Minibinder variants against a TauD/TfdA-like domain-containing protein

The target is a TauD/TfdA-like domain-containing protein from Pseudomonadota.

Target sequence: MQVTPIADGFAARITGVDLSRPLDDGQFAEIKSLWMKRRVVLFPGQKLDDDTLVAFAGRFGRLFVHAQTSLLSKKRKEVMELSNLPEAERKTTHELDWHTDQTYTPQPVFGTMLYGLVAPTEGGQTLIADLAGAYASLPAALRDRVEGVTAVYSAEPRPKVRETPLNEGEKQRIPDCTHPLVRTHPYLDRKALYLSPLHMKTIGGLSENDSLDLIHELTAHATQPAHVYRHTWTVGDLIMWDNTSVMHRRTPFPPEVPRYLKRAGFYLPEDRAVPF

Starting minibinder, the first template: MTEEEKRKDDKEREKLRKKAKKDKKAAKAKMDKYRELIANTGGGKDREEYEKELTKATKEYMLASFELQAYQSKVFPVKAAKEFIEELREKANQ

Backbone model:
């Protein structure tokens, strides 16, 4: 197993491992340790199906199953299909702005895996921002404003944020969640900003307008080039990121350019979940 | 795979890659044709028919583009790539 840095102090490529086969406990522990340390790992050239993807993802924890069942693989409910191919339920090719997965829930996912089955020839890149590095480099004035502070995260924090707005029944079933704006990693003594600009409603006791100003300022800081890994897809890429330590976005791509990824996610153990 | 099986796989892959490239080019030409026809039509049944044809050509282009990528990438054996492509074609016709 070879490890190559692919961004300064952040992200790594792992080669010389076949994820379609069972890993021994030593190999798995090494991969998990590297993943948490680097926050993002890339395994190129993997030949996975739904079963092998689920087997690997399941080594990390209980698997996430998305509530929107139309997006799930018919073979494995733990696998979500992200496709603009014909008959896909979600066909958006527009930019998907910066966010962290499931921040509007009491127990967000710990890790997310994406597996590239069809790589776009143009656009459709996945960008990942290092929120641990962003926290460590905060100017003192900004750090003072975020330390010990909570934020409110919503599935629909403002009008027109979603392509399909939630109806009143859906809003009642997906209540807002409060989380610390700065989180300590569940396994490491490392702090990170907990940003999800798409989902963030308010910060601390600030007004909505003052919260948006602070969210924009924090996002601009966290998305400086020094904190961002830009992933250009190749077929067989498996990328895995730590949702406690990063946020991500997708660049736009032409509607006629095919893109097809599979997604799996996993939770922290209950005894390590960050308190609400 | 044996060396002989790998050699046969490579030959079939190259043949399929060339066909996919040709199909992609043909689909692109159809897309350009119907985009131009739509741009020059005010509306009515002719525009609706052209939009149907553009949608069909776009699906053909996307599938041919995927086929080309699958055969170029060599991530999958030819048989596996063909099976996956056939599954996608079936989904596209639903």

All structures here are predicted, and the effects on binding are computed from them rather than measured.

Round 1 makes R35V and S65P in the binder, and predicted binding is much weaker. In the template, Ser65 on helix 2 lies against target Pro258, while Arg35 on helix 1 has no consistent partner. The variant cannot be placed reliably on the target. Proline may distort helix 2, though the two changes are not tested separately. Neither is kept.

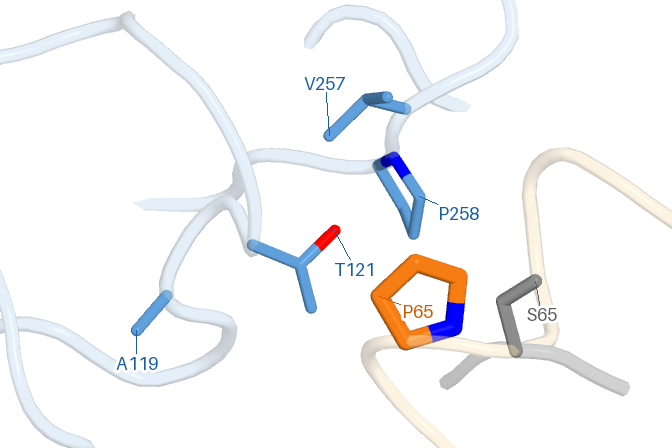
S65P overlaid on the template's pose near target Ala119 and Pro258, with the old side chain gray, the new one orange and target residues blue. Only one of the repeated predictions is pictured each time, with dashes for its possible hydrogen bonds; the discussion ignores those that don't recur across predictions.

Round 2 combines R35L, F66D and A92M, which are predicted to impair binding. The template's Phe66 touches target Val118, and its Ala92 only grazes target Glu87. No dependable binding mode emerges. Putting a charged aspartate against valine is one plausible cost among the three changes, and the template stays.

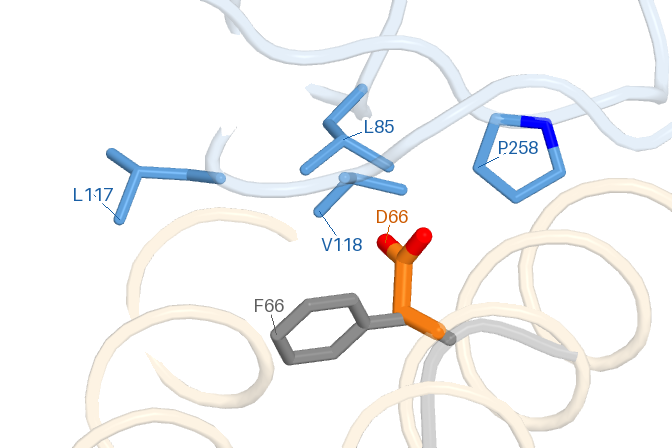
F66D overlaid on the template's pose, beside target Leu85, Leu117, Val118 and Pro258.

Round 3 introduces S73L, F84L and K91L, leaving predicted binding about the same. Binder Leu73 still meets target Val235, and binder Leu84 still meets target Leu117 and Tyr260. Position 91 trades a salt bridge with target Glu81 for packing against target Pro86 and Tyr260. Elsewhere, binder Glu87 pairs with target Lys262, while binder Lys59 loses its pairing with target Glu87. Gains and losses may cancel, and the changes are not adopted.

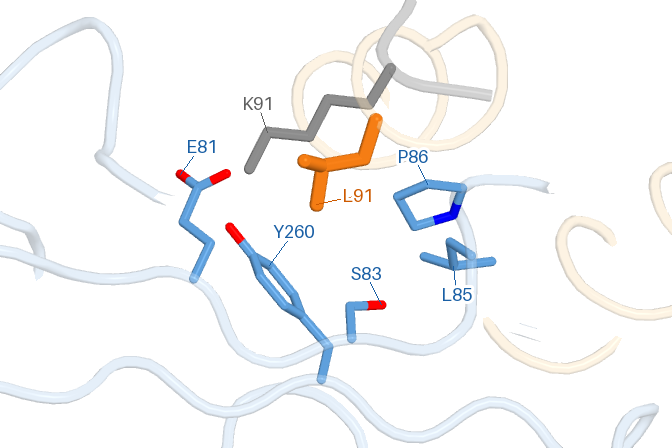
K91L near target Glu81, Pro86 and Tyr260, with the old binder overlaid on the new pose.

With M62Q and V75T in round 4, the design is far less likely to bind, by the model. The template's Met62 nestles among target Asn84, Pro86, Glu256 and Pro258. Its loop residue Val75 touches target Lys47 and Val235, with a backbone hydrogen bond to the lysine. Both changes add polarity at packed positions, which may explain why no convincing complex forms. Both are dropped.

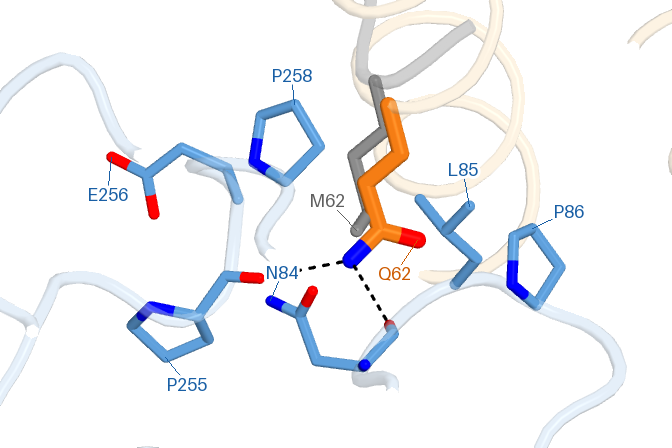
M62Q among target Asn84, Pro86, Glu256 and Pro258.

Round 5 tries K59D, S65D and L88F, a set expected to reduce affinity sharply. Binder Lys59 forms a salt bridge with target Glu87, which aspartate could repel. The other changes put a charge beside target Pro258 and a bulky ring where binder Leu88 meets target Leu85 and Tyr260. The variant's placement is too uncertain to distinguish these possibilities, and the template stands.

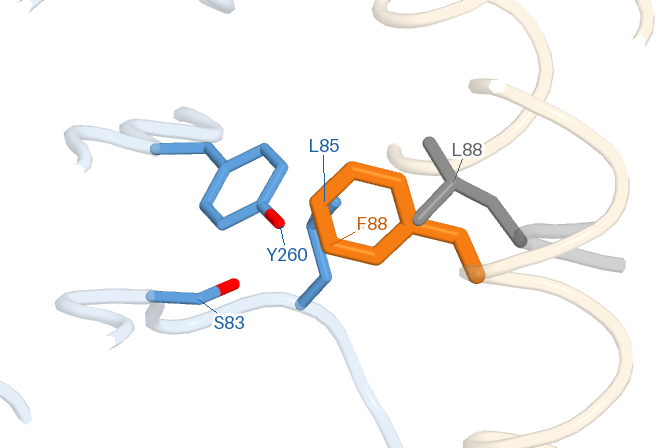
L88F beside target Ser83, Leu85 and Tyr260.

Round 6 pairs Y61Q with V75R, and predicted binding is far weaker. Binder Tyr61 had rested against target Glu256, and binder Val75 against target Lys47 and Val235. The new contacts cannot be trusted, but losing an aromatic surface and bringing arginine near a lysine could both hurt. The pair is set aside.

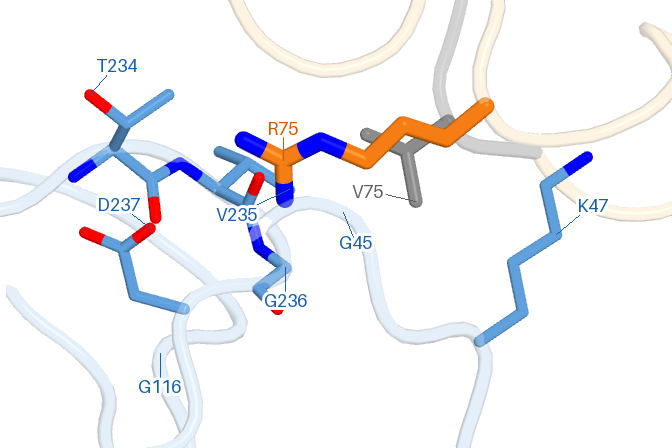
V75R overlaid on the template's pose, near target Lys47 and Val235.

In round 7, M31F, M62R and F66L are together predicted to impair binding. Binder Met31 has no stable contact in the template, whereas binder Met62 and Phe66 both lie against the target. The variant finds no well-defined position. Arginine may fit poorly between target Pro86 and Pro258, but its effect is not isolated. None is carried forward.

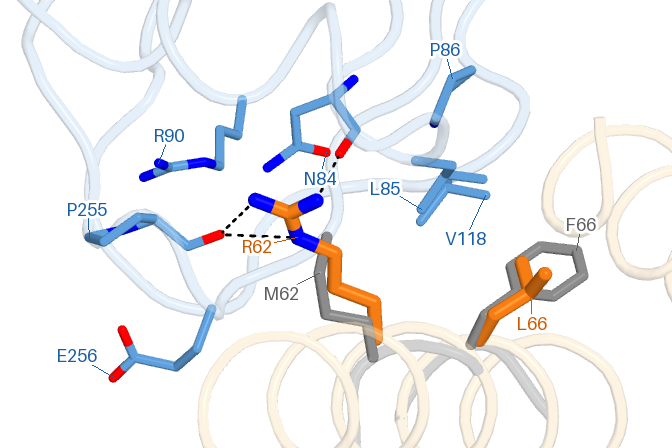
M62R and F66L with target Asn84, Pro86, Arg90, Val118 and Glu256.

Round 8 tests M62N alone, and expected affinity falls steeply. Methionine had spanned two target loops, reaching Asn84 and Pro86 on one and Glu256 and Pro258 on the other. With asparagine, the complex is no longer reliably modelled. A short polar side chain probably cannot fill this space, so the template keeps Met62.

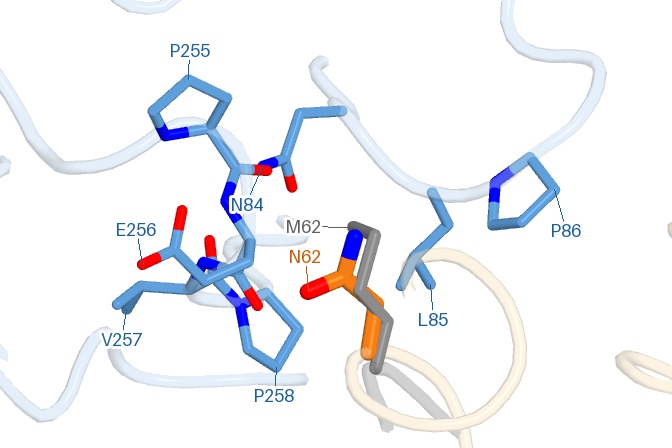
M62N overlaid on the template's pose, among target Asn84, Pro86, Glu256 and Pro258.

Round 9 makes L88I and A92L on helix 3, and predicted binding is much stronger. Binder Ile88 retains target Leu85 and Tyr260 and adds Val118. Where alanine only brushed target Glu87, binder Leu92 lies against target Leu85 and makes a backbone hydrogen bond to target Arg90. Binder Met62 also reaches that arginine, and binder Arg35 gains a salt bridge to target Glu256, although binder Lys59 loses its own. Fuller burial of target Leu85 may account for the gain, but neither change can take sole credit. This variant becomes the template.

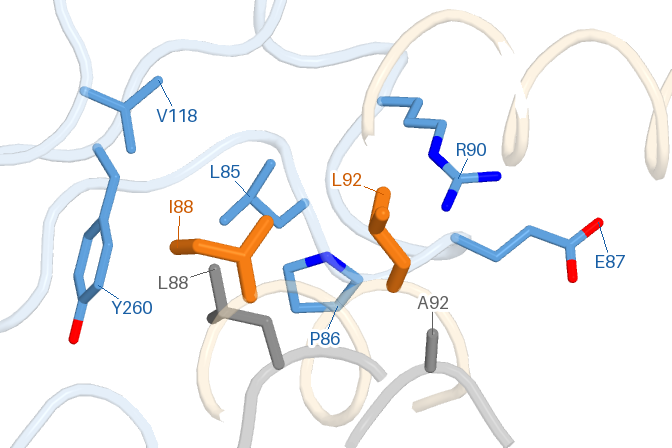
L88I and A92L with target Leu85, Arg90, Val118 and Tyr260.

Round 10 reverses a charge on helix 2 with E67K, which is expected to leave affinity essentially unchanged. Neither side chain makes a lasting contact with the target, which probably explains the indifference. The template retains Glu67.

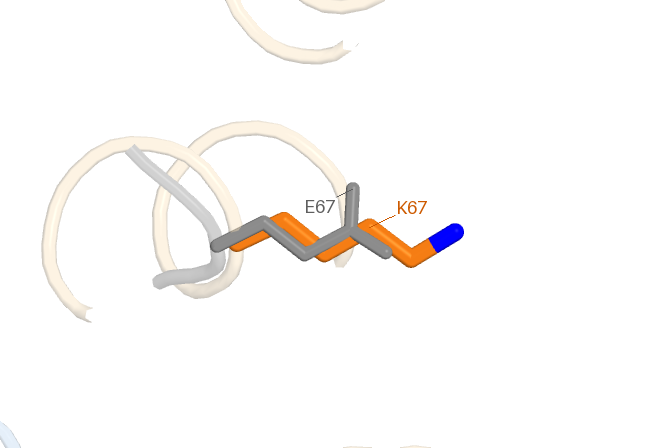
E67K, with no target residue close enough to be drawn.

Round 11 tests F66A, which is predicted to improve binding greatly. Alanine still touches target Val118, as the ring did. Binder Gln69 now meets that valine too, binder Ser73 meets target Val235, and binder Pro77 meets target Lys47, while binder Ile88 loses target Tyr260. The smaller side chain seems to let helix 2 and the following loop settle more closely on the target. Ala66 joins the template.

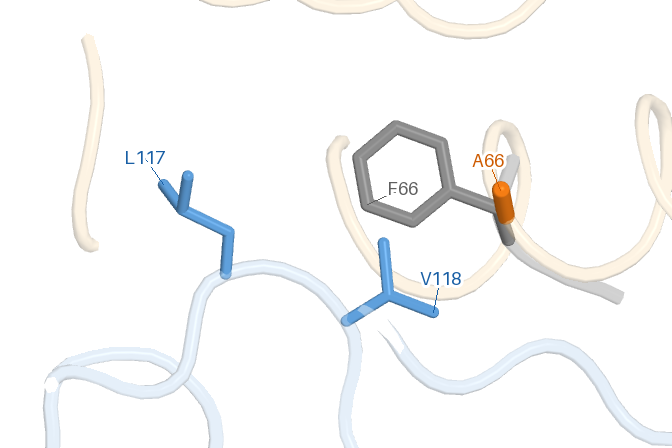
F66A beside target Leu117 and Val118.

M62S and K91M, in round 12, make the design much less likely to bind, by the model. The template's Met62 now contacts target Asn84, Leu85, Arg90, Glu256 and Pro258. Its Lys91 pairs with target Glu81 and lies along target Leu85 and Tyr260. The variant has no trustworthy docking arrangement. Round 8 makes the short polar residue at 62 a likely cause, though removing the salt bridge could contribute. Both changes are discarded.

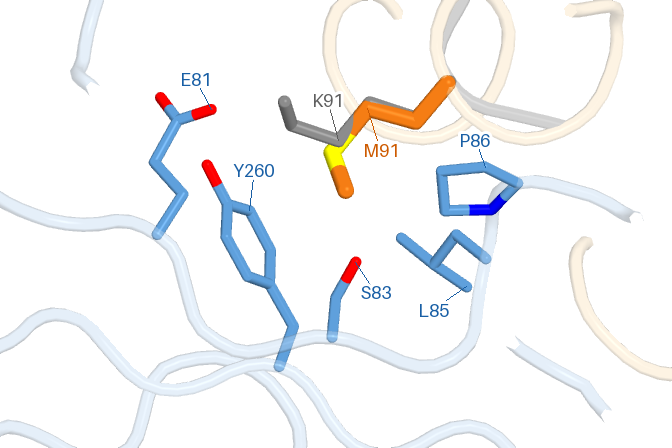
K91M overlaid on the template's pose, near target Glu81, Leu85 and Tyr260.

Round 13 makes K91H, and predicted binding is much weaker. Histidine keeps target Leu85 and Tyr260 and hydrogen-bonds to target Ser83, but touches target Glu81 without a salt bridge. The binder shifts, gaining contacts with target Pro86 and Gly45, while its Thr58, Met62 and Gln69 lose target Glu256, Arg90 and Val118, respectively. Leucine was tolerated here alongside other changes in round 3, so the ring's shape and the shift may matter more than the lost charge. Lys91 stays.

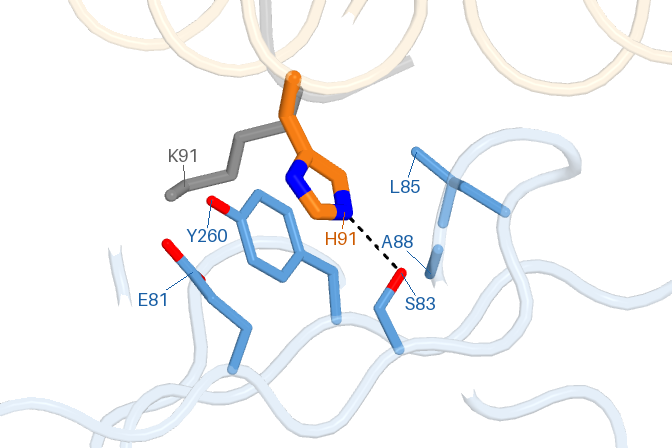
K91H near target Glu81, Ser83, Leu85 and Tyr260, with the old binder overlaid on the new pose.

Round 14 applies M62N to the current template, where it is expected to reduce affinity severely. Methionine's contacts around target Leu85 and Pro258 give way to an uncertain placement, as in round 8. The changes adopted since then apparently cannot compensate, and methionine is retained.

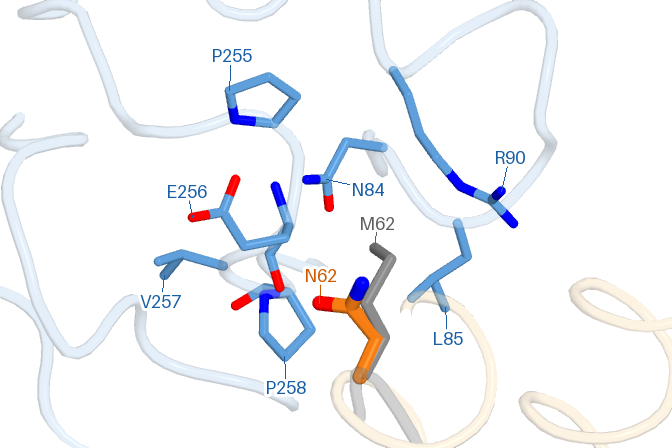
M62N overlaid on the template's pose, among target Asn84, Leu85, Arg90, Glu256 and Pro258.

Round 15 combines T55R, A70L and F84I, which are expected to enhance affinity. Binder Leu70 reaches target Val118, where alanine had no regular contact. Binder Ile84 keeps target Leu117 but gives up the ring's contacts with target Val118 and Tyr260, and binder Ile88 regains that tyrosine. Binder Arg55, like the threonine before it, hardly reaches target Glu87. Losses include the salt bridge from binder Arg35 to target Glu256. Repacking around target Val118 is a plausible benefit, though no change is isolated. All three enter the template.

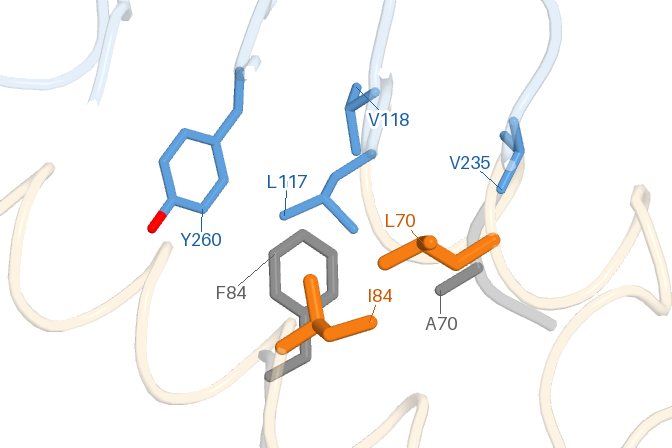
F84I and A70L with target Leu117, Val118, Val235 and Tyr260.

Round 16 tries I84V, and predicted binding is about the same. Valine touches target Leu117 just as isoleucine does, suggesting that the extra carbon adds little. The template keeps Ile84.

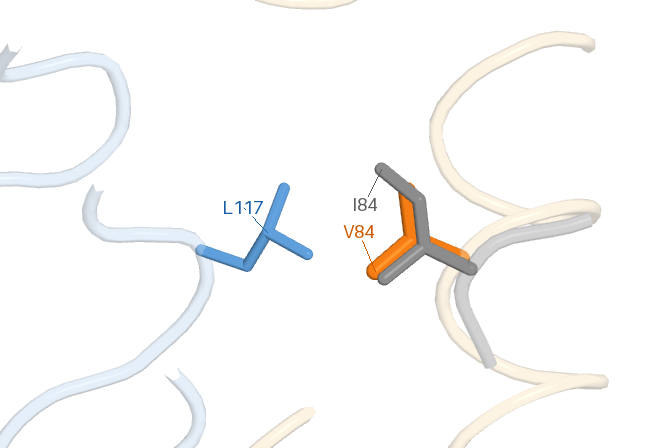
I84V beside target Leu117.

The best design overall is the round 15 variant, carrying T55R, F66A, A70L, F84I, L88I and A92L. Its interface is modelled with confidence, and its predicted binding is much stronger than that of the starting design.

Final sequence: MTEEEKRKDDKEREKLRKKAKKDKKAAKAKMDKYRELIANTGGGKDREEYEKELRKATKEYMLASAELQLYQSKVFPVKAAKEIIEEIREKLNQ

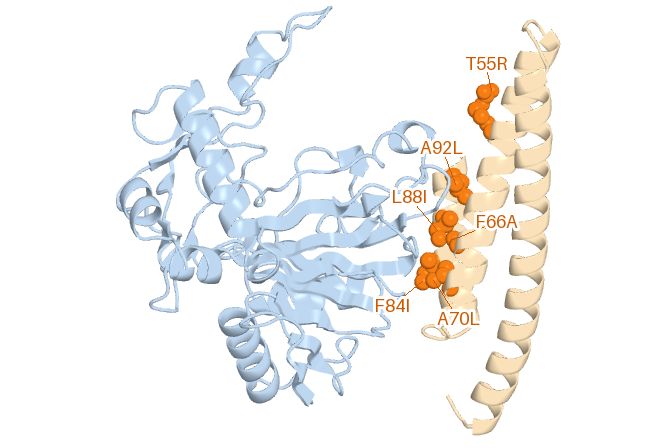
The final complex, with the target pale blue, the binder pale orange and side chains that differ from the start as orange spheres.

The predictions favor a binder that fits closely over the largely nonpolar surface formed by target Leu85, Leu117, Val118, Val235, Pro258 and Tyr260. On binder helix 2, they favor a long, flexible methionine at 62 between two target loops, and a small alanine at 66 against target Val118. In the best design, binder Ser65 sits against target Pro258, binder Gln69 hydrogen-bonds to the backbone of target Ala119, and binder Leu70 helps cover target Val118. The binder's loop residues Val75 and Phe76 cover target Val235.

On helix 3, the predictions favor Ile88 and Leu92 as a pair around target Leu85, while either isoleucine or valine serves at binder position 84. Charge pairs accompany this packing, with binder Lys91 meeting target Glu81 and binder Glu87 meeting target Lys262. The clearest things to avoid in the binder are asparagine at 62, a bulky phenylalanine at 66 and histidine at 91. Other polar residues at 62, proline or aspartate at 65, aspartate at 66 and polar residues at 75 also look unfavorable, but were tested only alongside other changes.